Fitting an antibody to the charged and aromatic surface of a UBP-type domain

A site built largely from loops, with acidic side chains, an arginine and tryptophans alongside a proline-glycine stretch, asks a binder to satisfy charges and cover nonpolar surface at once. Here that site belonged to a bacterial UBP-type domain-containing protein, and the binder was an antibody Fv. All structures were computed, and every binding outcome was inferred from them rather than measured.

Target sequence: MSTTCTHLDTVEVTQLPAAVAGCADCLEIGGRWVHLRMCQACGRIGCCDSSPNRHASAHARREQHPIARSAEPGEDWSWCYVDDVAFVLTES

Starting design: VH: QVQLQQSGAELVKPGASVKLSCKASGYTFTKYYMHWVKQRPGQGLEWIGEINPANGLANYNQIFEGKATLTVDKSSTTAYLQLSSLTSEDSAVYYCARLQIARKYEPYWGQGTSVTVSS VL: DIVMTQSPSSLTVTAGEKVTMTCKSSQSLFESDGGKNEVTWYQQIPGQPPKLLIYWASILASGVPDRFTGSGSGTDFTLTISSVQAEDLAVYYCQNSLYAPYTFGVGTKLELK

Backbone model:
Amino acid sequence: MSTTCTHLDTVEVTQLPAAVAGCADCLEIGGRWVHLRMCQACGRIGCCDSSPNRHASAHARREQHPIARSAEPGEDWSWCYVDDVAFVLTES
Amino acid sequence: QVQLQQSGAELVKPGASVKLSCKASGYTFTKYYMHWVKQRPGQGLEWIGEINPANGLANYNQIFEGKATLTVDKSSTTAYLQLSSLTSEDSAVYYCARLQIARKYEPYWGQGTSVTVSS
Amino acid sequence: DIVMTQSPSSLTVTAGEKVTMTCKSSQSLFESDGGKNEVTWYQQIPGQPPKLLIYWASILASGVPDRFTGSGSGTDFTLTISSVQAEDLAVYYCQNSLYAPYTFGVGTKLELK
């Protein structure tokens, strides 16, 4: 059984922005988040599924952008919301 | 190699303040949270808080709000813990630590700084 | 705040015995959009800083002997030492690594007869 991601061709954004202010949708509504994710198709910063609002996974479903990476300091792993796998992209 | 070099032991009086330092080297200081942890003699570990050195913003365990202040100096790659209004409850060893785990990176702990509050 | 409940508070065993200790969190520590449990285990020898043993509940840190095993998910986590050695005398802490404040258990003290 393979646990590989089949959506790697959707990755367009690999670098975190120089400053990460928070979950974009949470900031608009005054919400809270636990951990941050960056959509790797468009760069939008959302909140993880351990957060009250779960904006990153909602964005992934709504926009059909299946891959987000951790936007937490020091973390470099990605998650595919469709294939339910974690992986690391090498920097280039 | 990664090093977190903490300042020396402190003997202080009740009601005073103390500022502890943690000099980081061997990695990009601004890419990782710096955490602070308290351990009273013969007791367990208490998480004080964390600070993002890139922007200077800190998160605190609420039991340390008003007691602890976390700051950084990016130019010297040094993190600071200030403790105010000291009481005997503040006598402890204080650790700085880089706690994030990534594929190539593991937690690193400073050696600890002992603070003794005596009347 | 997440409460991490460790048991037992202490263990006294003979070298070579299997040791099991537990850590129970007051809320699930499973991060579903990462597929991992955010529990970290540390070993602390008196007078030294804590040393990483296990992260993400079950991943052995670099340089840690394979007699150490982490397991569990959700709220229930276990640290096992398959054959205790003299150098394993320490206090073992679990930590919640998901929700700030990143609280620790009170520790399990391991002693040899």
């Amino acid at each position: 059984m393979s646990t590989t991601c089949t959506h790697l061709d959707t990755v367009e954004v690999t670098q975190l922005p120089a400053a990460v202010a928070g979950c974009a949708d949470c900031l608009e509504i005054g919400g809270r988040w636990v951990h941050l994710r960056m959509c790797q198709a468009c760069g939008r910063i959302g909140c993880c599924d351990s957060s009250p609002n779960r904006h990153a996974s909602a964005h992934a479903r709504r926009e059909q952008h299946p891959i987000a990476r951790s936007a937490e300091p020091g973390e470099d792993w990605s998650w595919c919301y469709v294939d339910d796998v974690a992986f690391v992209l090498t920097e280039s | 190699q990664v090093q977190l070099q903490q300042s020396g032991a402190e003997l202080v009086k009740p009601g005073a303040s103390v500022k502890l330092s943690c000099k980081a080297s061997g990695y990009t200081f601004t890419k990782y949270y710096m955490h602070w942890v308290k351990q009273r003699p013969g007791q367990g570990l208490e998480w004080i808080g964390e600070i993002n050195p890139a922007n200077g913003l800190a998160n605190y365990n609420q039991i340390f709000e008003g007691k602890a202040t976390l700051t950084v100096d990016k130019s010297s790659t040094t993190a600071y813990l200030q403790l105010s209004s000291l009481t005997s409850e503040d006598s402890a060893v204080y650790y700085c630590a880089r706690l994030q785990i990534a594929r190539k990176y593991e937690p690193y702990w400073g050696q600890g700084t002992s603070v003794t509050v005596s009347s | 705040d997440i409460v991490m409940t460790q048991s037992p508070s202490s263990l006294t065993v003979t070298a070579g015995e299997k040791v099991t200790m537990t850590c129970k969190s007051s809320q699930s520590l499973f991060e579903s959009d990462g597929g991992k449990n955010e529990v970290t285990w540390y070993q602390q020898i008196p007078g030294q800083p804590p040393k990483l043993l296990i992260y993400w509940a079950s991943i052995l840190a670099s340089g840690v002997p394979d007699r150490f095993t982490g397991s569990g998910s959700g709220t229930d986590f276990t640290l096992t030492i398959s054959s205790v050695q003299a150098e394993d005398l320490a206090v073992y802490y679990c930590q919640n690594s998901l929700y700030a404040p990143y609280t620790f258990g009170v520790g399990t003290k391991l002693e040899l007869k």

Numbering runs sequentially along each chain, not by an antibody scheme. Binder residues carry VH or VL, and unprefixed residues are the target's.

In the starting design, the initial lead, VL D33 formed a salt bridge with R37, hydrogen-bonded to R37, Y81 and the D49 backbone, and lay against C48 and W79. VL E31 engaged H35 and R37, VL K36 rested on W77, and VL L98 and VL Y99 together covered V34 and S50. CDR-H1 met P73 and G74.

Given VH A102L and VL Y99W, the model expected greatly diminished binding. The alanine had grazed G74 and D76, and the tyrosine had covered V34 and S50. The candidate could not be placed reliably, perhaps because one or both larger side chains did not fit.

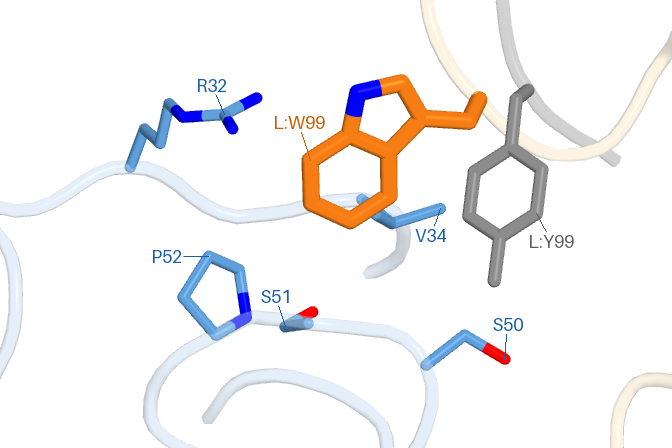
VL Y99W near V34 and S50, with the old side chain gray, the new one orange and target residues blue. These views use one predicted model apiece and draw its polar contacts as dashes; some don't hold up in repeat predictions, and the text doesn't count them.

Predicted binding strength for the VH N52Y and VH I101V candidate was higher than for the current lead, and both mutations were carried forward. In CDR-H2, the tyrosine reached P73 where asparagine had made no lasting contact, and VH Q100 gained a hydrogen bond to the P73 backbone. Neither residue at VH 101 engaged the target steadily. Aromatic rings pack well against proline, which made the tyrosine the likelier contributor, though it was not tested alone.

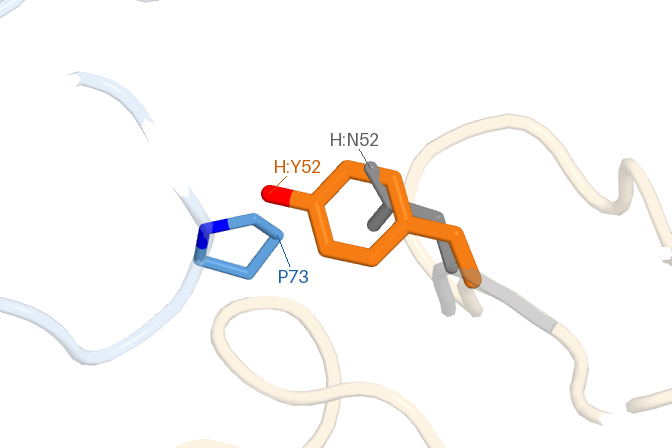
VH N52Y beside target P73.

With VH R103W, VL D33E, VL G34M and VL K36L, modelled binding suffered badly. The arginine had touched V88, the lysine had lain on W77, and the glycine had skirted W77, W79 and A86. No dependable complex emerged. Lengthening the aspartate may have upset its bonds around R37, but any of the mutations could have contributed.

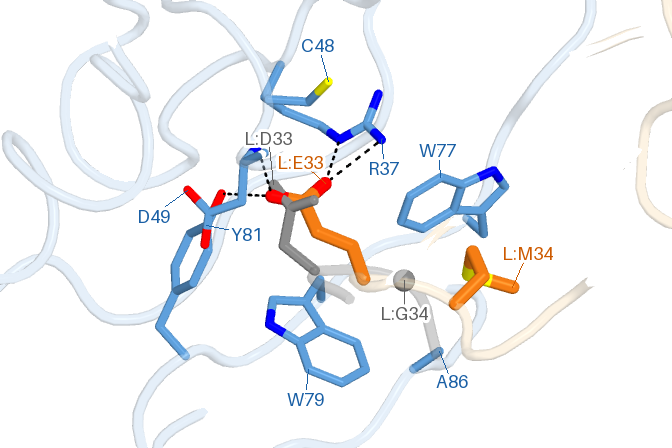
VL D33E and VL G34M among R37, D49, W77, W79 and Y81.

Given VL E38R alone, the model expected improved binding, and this candidate became the current lead. The CDR-L1 glutamate had lacked a steady partner, whereas arginine formed a salt bridge with E75 and leaned on H35. Matching the acidic loop apparently outweighed sitting near the like charge of R37. Elsewhere, VH R103 paired with D76, VH Y32 met P73 and VL W56 met W77, while the hydrogen bonds from VH K31 and VH Q100 lapsed.

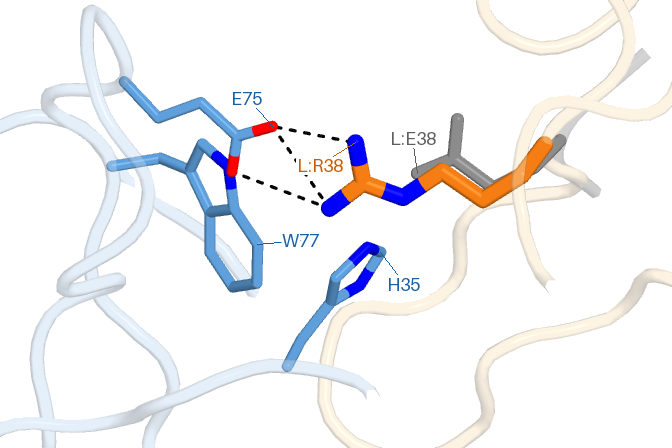
VL E38R with H35, E75 and W77.

Computed binding for the candidate bearing VH Y32I, VH Y105E, VL F30L and VL Y99H was far weaker than for the current lead. The VH replacements only brushed the P73-G74 stretch that the tyrosines had covered. Histidine kept V34 but lost S50, and the leucine gave up a faint contact with S50. New hydrogen bonds from VH Q100 to P73 and E75 seemingly could not repay the lost packing.

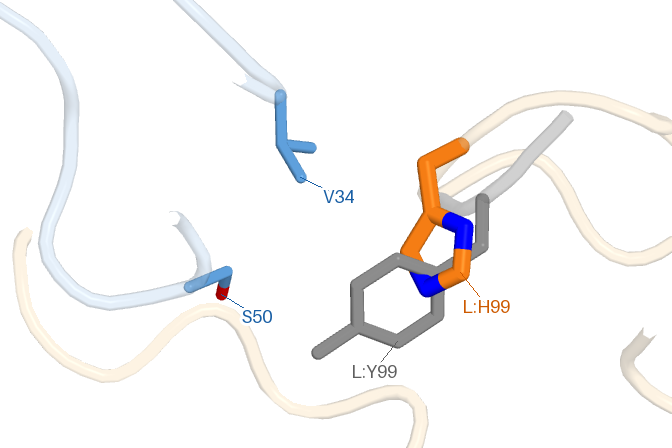
VL Y99H beside V34 and S50.

As for VH K31R, VL G34V, VL R38A and VL L98I, predicted binding fell steeply. Alanine removed the charge that had paired with E75, and valine added bulk near W77 and W79. The lysine had only grazed P73, while the leucine had rested on V34 and S50. Without a trustworthy structure, these effects could not be separated.

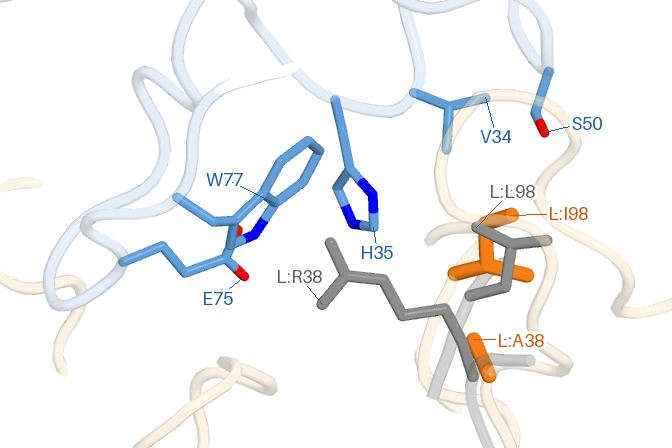
VL L98I and VL R38A with V34, H35, S50 and E75.

Given VH Y33K and VH A102S, the model expected essentially unaltered binding, and the current lead stayed. The lysine gave up the tyrosine's packing on P73 without finding a partner, and serine, like alanine, only skimmed G74. VH Q100 also left P73, suggesting that some contact with this proline was dispensable.

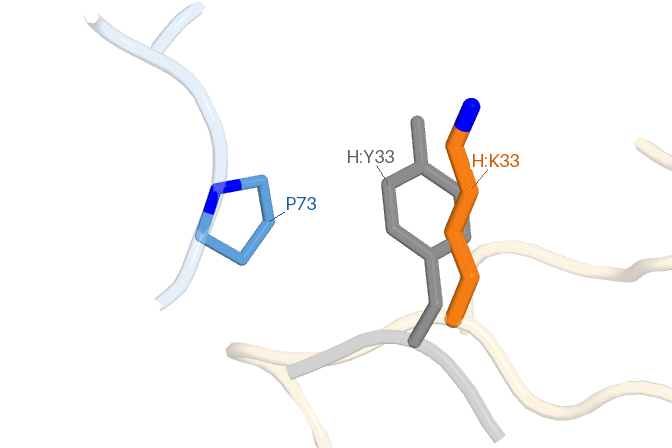
VH Y33K near target P73.

Predicted binding strength for the VL G35Q candidate was about level with the current lead, so it was not adopted. Glutamine lay against W79, which glycine had scarcely reached, and VH K104 gained a salt bridge with D76. The contacts did not explain why these additions brought no advantage.

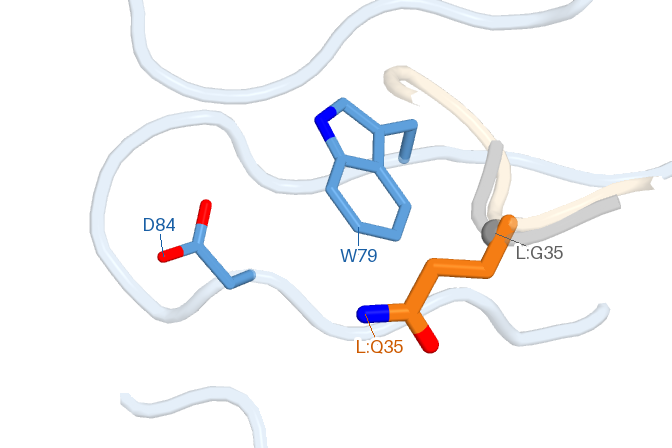
VL G35Q with W79 and D84.

With VH Y32F, VH Y105F, VL K36F and VL L60R, modelled binding was largely unaffected, and the current lead was retained. Phenylalanine preserved the contacts of VH 105 with G74 and VL 36 with W77, but sat more loosely on P73 and G74 at VH 32. VL 60 remained out of contact, and VL W56 left W77. As a group, these positions appeared to tolerate plain aromatic rings.

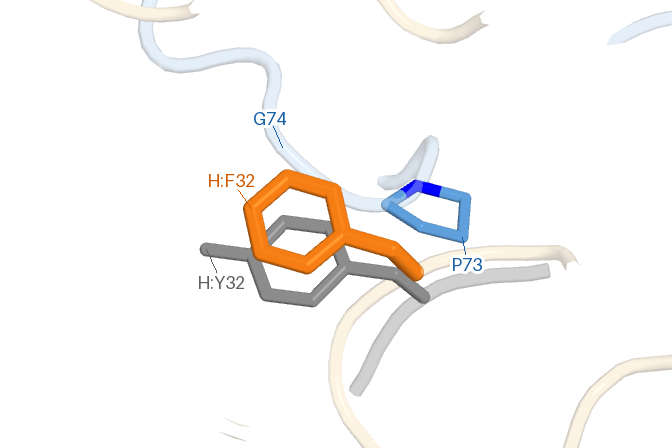
VH Y32F beside P73 and G74.

Given VH R103F, VL F30L, VL E31Y and VL D33E, the model expected much poorer binding. It found no convincing arrangement of the complex. Both acids that had paired with R37 were altered, along with the arginine that bridged to D76 and a phenylalanine bordering S50. Disruption around R37 was a plausible cause.

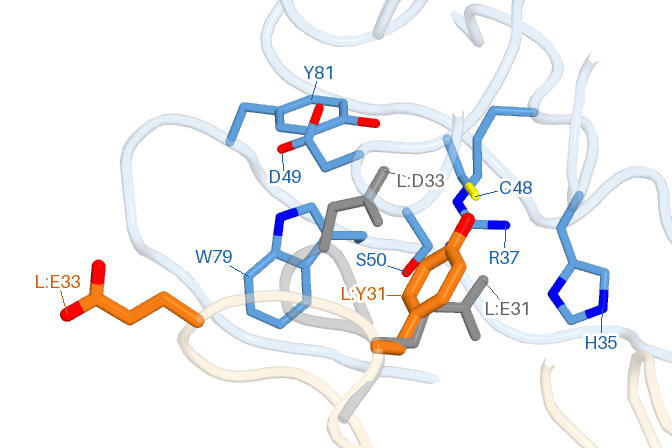
VL D33E and VL E31Y, laid onto the earlier design's pose, with H35, R37, D49 and Y81.

Computed binding for the VH Y32S, VL D33T, VL R38T and VL Y99E candidate was far below that of the current lead. The threonines removed the charges that had met R37 and E75, and the other mutations stripped rings from P73 and G74 and from V34 and S50. With every main patch disturbed, no reliable binding geometry was found.

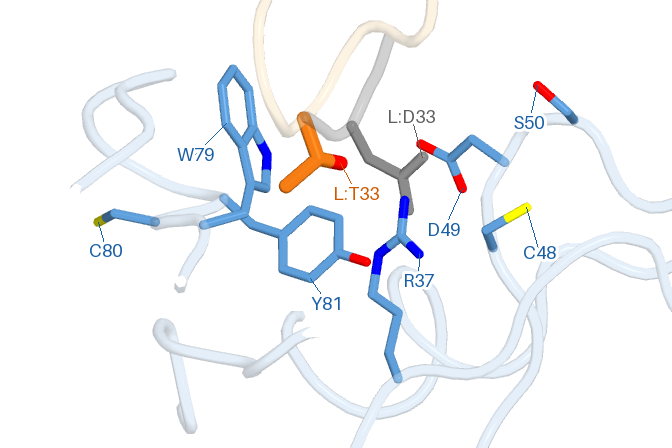
VL D33T, superposed on the earlier design's pose, with R37, D49, W79 and Y81.

As for VH Y32F, VH Y33K, VH Q100K and VH R103L, predicted binding improved, and all four entered the current lead. The phenylalanine kept G74 but no longer packed against P73. VH K33 held on to P73 and added a salt bridge with E72, which it had not done earlier, so its role seemed to depend on its neighbours. The CDR-H3 replacements surrendered contacts with P73 and D76. Meanwhile VH K31 regained its backbone hydrogen bond with G74 and VH V101 settled against that glycine, although VL R38 left H35 and VL L98 left V34.

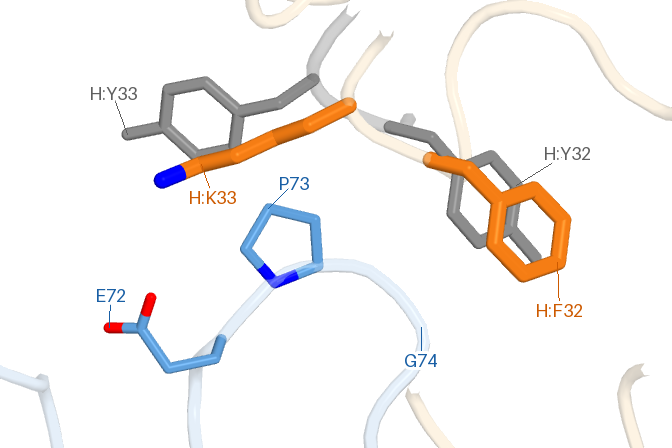
VH Y32F and VH Y33K with E72, P73 and G74.

Given VL L98V and VL Y99S, the model expected sharply diminished binding. The shorter CDR-L3 side chains only brushed V34 and S50, and the antibody shifted. CDR-H1 found new contacts with P73 and the W33 backbone but lost its hold on G74. Bulk in CDR-L3 may therefore have helped to position VH as well.

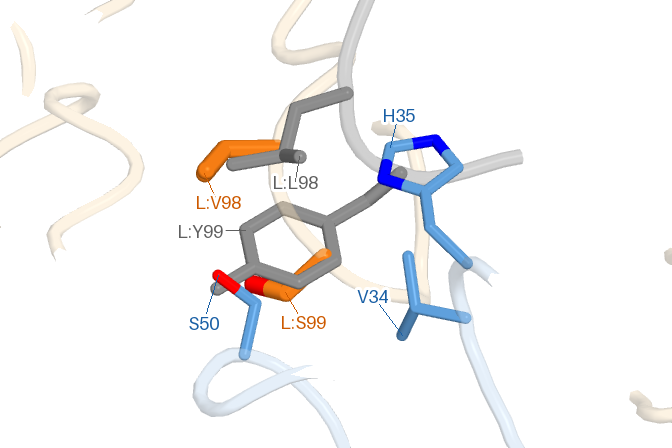
VL L98V and VL Y99S near V34, H35 and S50.

Predicted binding strength with VH K31S, VL F30S, VL D33H and VL R38N was much lower than for the current lead. The complex could not be modelled with confidence. The lysine had bonded to G74 through its backbone and the phenylalanine had hardly met S50, so losing the salt bridges to R37 and E75 seemed the likelier explanation.

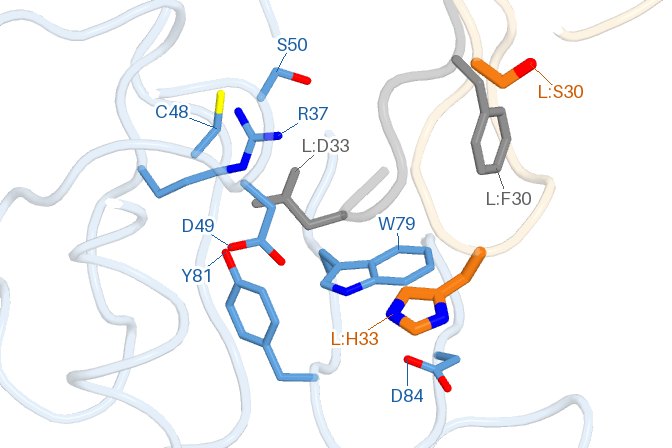
VL D33H and VL F30S, placed on the earlier design's pose, with R37, D49, S50 and Y81.

With VL S32G and VL L98I, modelled binding suffered heavily. Glycine, like the serine, made only glancing contact near W79, while isoleucine loosened the leucine's packing on S50. VH K31 and VH V101 both lost G74, although VH K100 gained a salt bridge with E75. A more flexible CDR-L1 or an ill-fitting beta-branched side chain could have been responsible.

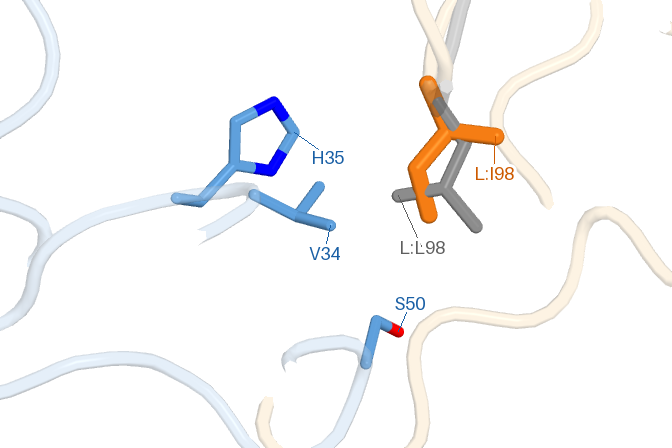
VL L98I beside V34, H35 and S50.

Given the reversion VH F32Y, the model expected diminished binding. Either ring lay on G74, but with tyrosine VH V101 lost that glycine, while VL L98 regained V34. This single mutation showed a predicted preference for phenylalanine in this background, possibly because the hydroxyl disturbed nearby packing.

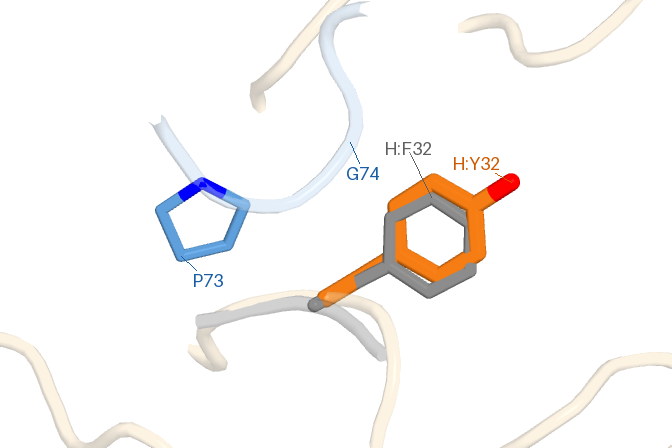
VH F32Y with P73 and G74.

Computed binding for the VH Y105H and VL Y99K candidate was far weaker than for the current lead. Histidine scarcely reached G74, which the tyrosine had covered, and lysine retained V34 but not S50. A new backbone hydrogen bond from VL L98 to H35 apparently did not compensate.

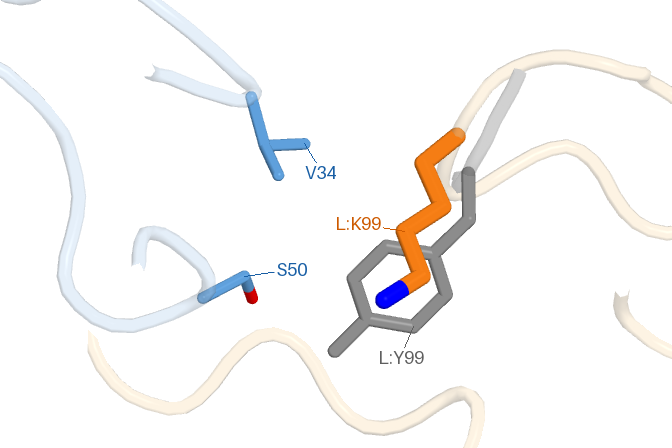
VL Y99K near V34 and S50.

The best design overall carried VH Y32F, VH Y33K, VH N52Y, VH Q100K, VH I101V, VH R103L and VL E38R. Its interface was modelled with confidence, and its predicted binding was far better than that of the starting design.

Final design: VH: QVQLQQSGAELVKPGASVKLSCKASGYTFTKFKMHWVKQRPGQGLEWIGEIYPANGLANYNQIFEGKATLTVDKSSTTAYLQLSSLTSEDSAVYYCARLKVALKYEPYWGQGTSVTVSS VL: DIVMTQSPSSLTVTAGEKVTMTCKSSQSLFESDGGKNRVTWYQQIPGQPPKLLIYWASILASGVPDRFTGSGSGTDFTLTISSVQAEDLAVYYCQNSLYAPYTFGVGTKLELK

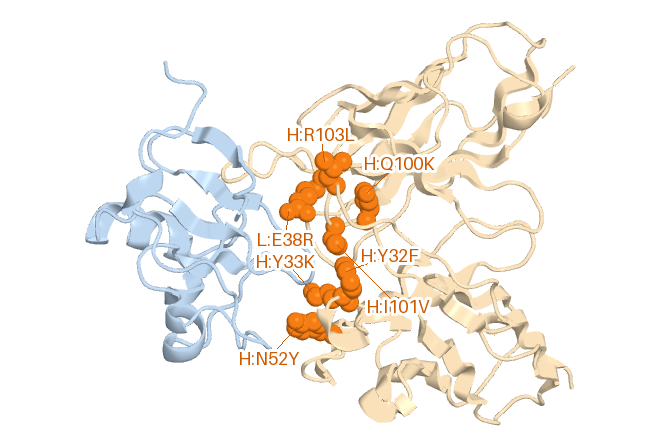
The whole final complex, with the target pale blue, the binder pale orange and side chains that differ from the start as orange spheres.

The predictions favored a binder that matched charge locally: acids at VL 31 and VL 33 facing R37, arginine at VL 38 facing E75 and, with suitable neighbours, lysine at VH 33 facing E72. Over P73 and G74 they favored close, mostly aromatic packing from VH F32, VH Y52, VH V101 and VH Y105, with a backbone hydrogen bond from VH 31. Over V34 and S50 they favored leucine at VL 98 and tyrosine at VL 99. Of these preferences, only VL R38 and VH F32 were isolated by single mutations.

The predictions argued against replacing VL D33, even with glutamate, enlarging VL G34, removing the charge of VL R38, putting a beta-branched residue at VL 98, or exchanging VL Y99. Every candidate with such a change fared far worse, though always alongside other mutations. Extra contact, as from glutamine at VL 35, was not enough in itself, and predicted gains came where the binder fitted the loop from E72 to E75 better while keeping its hold around R37 and S50.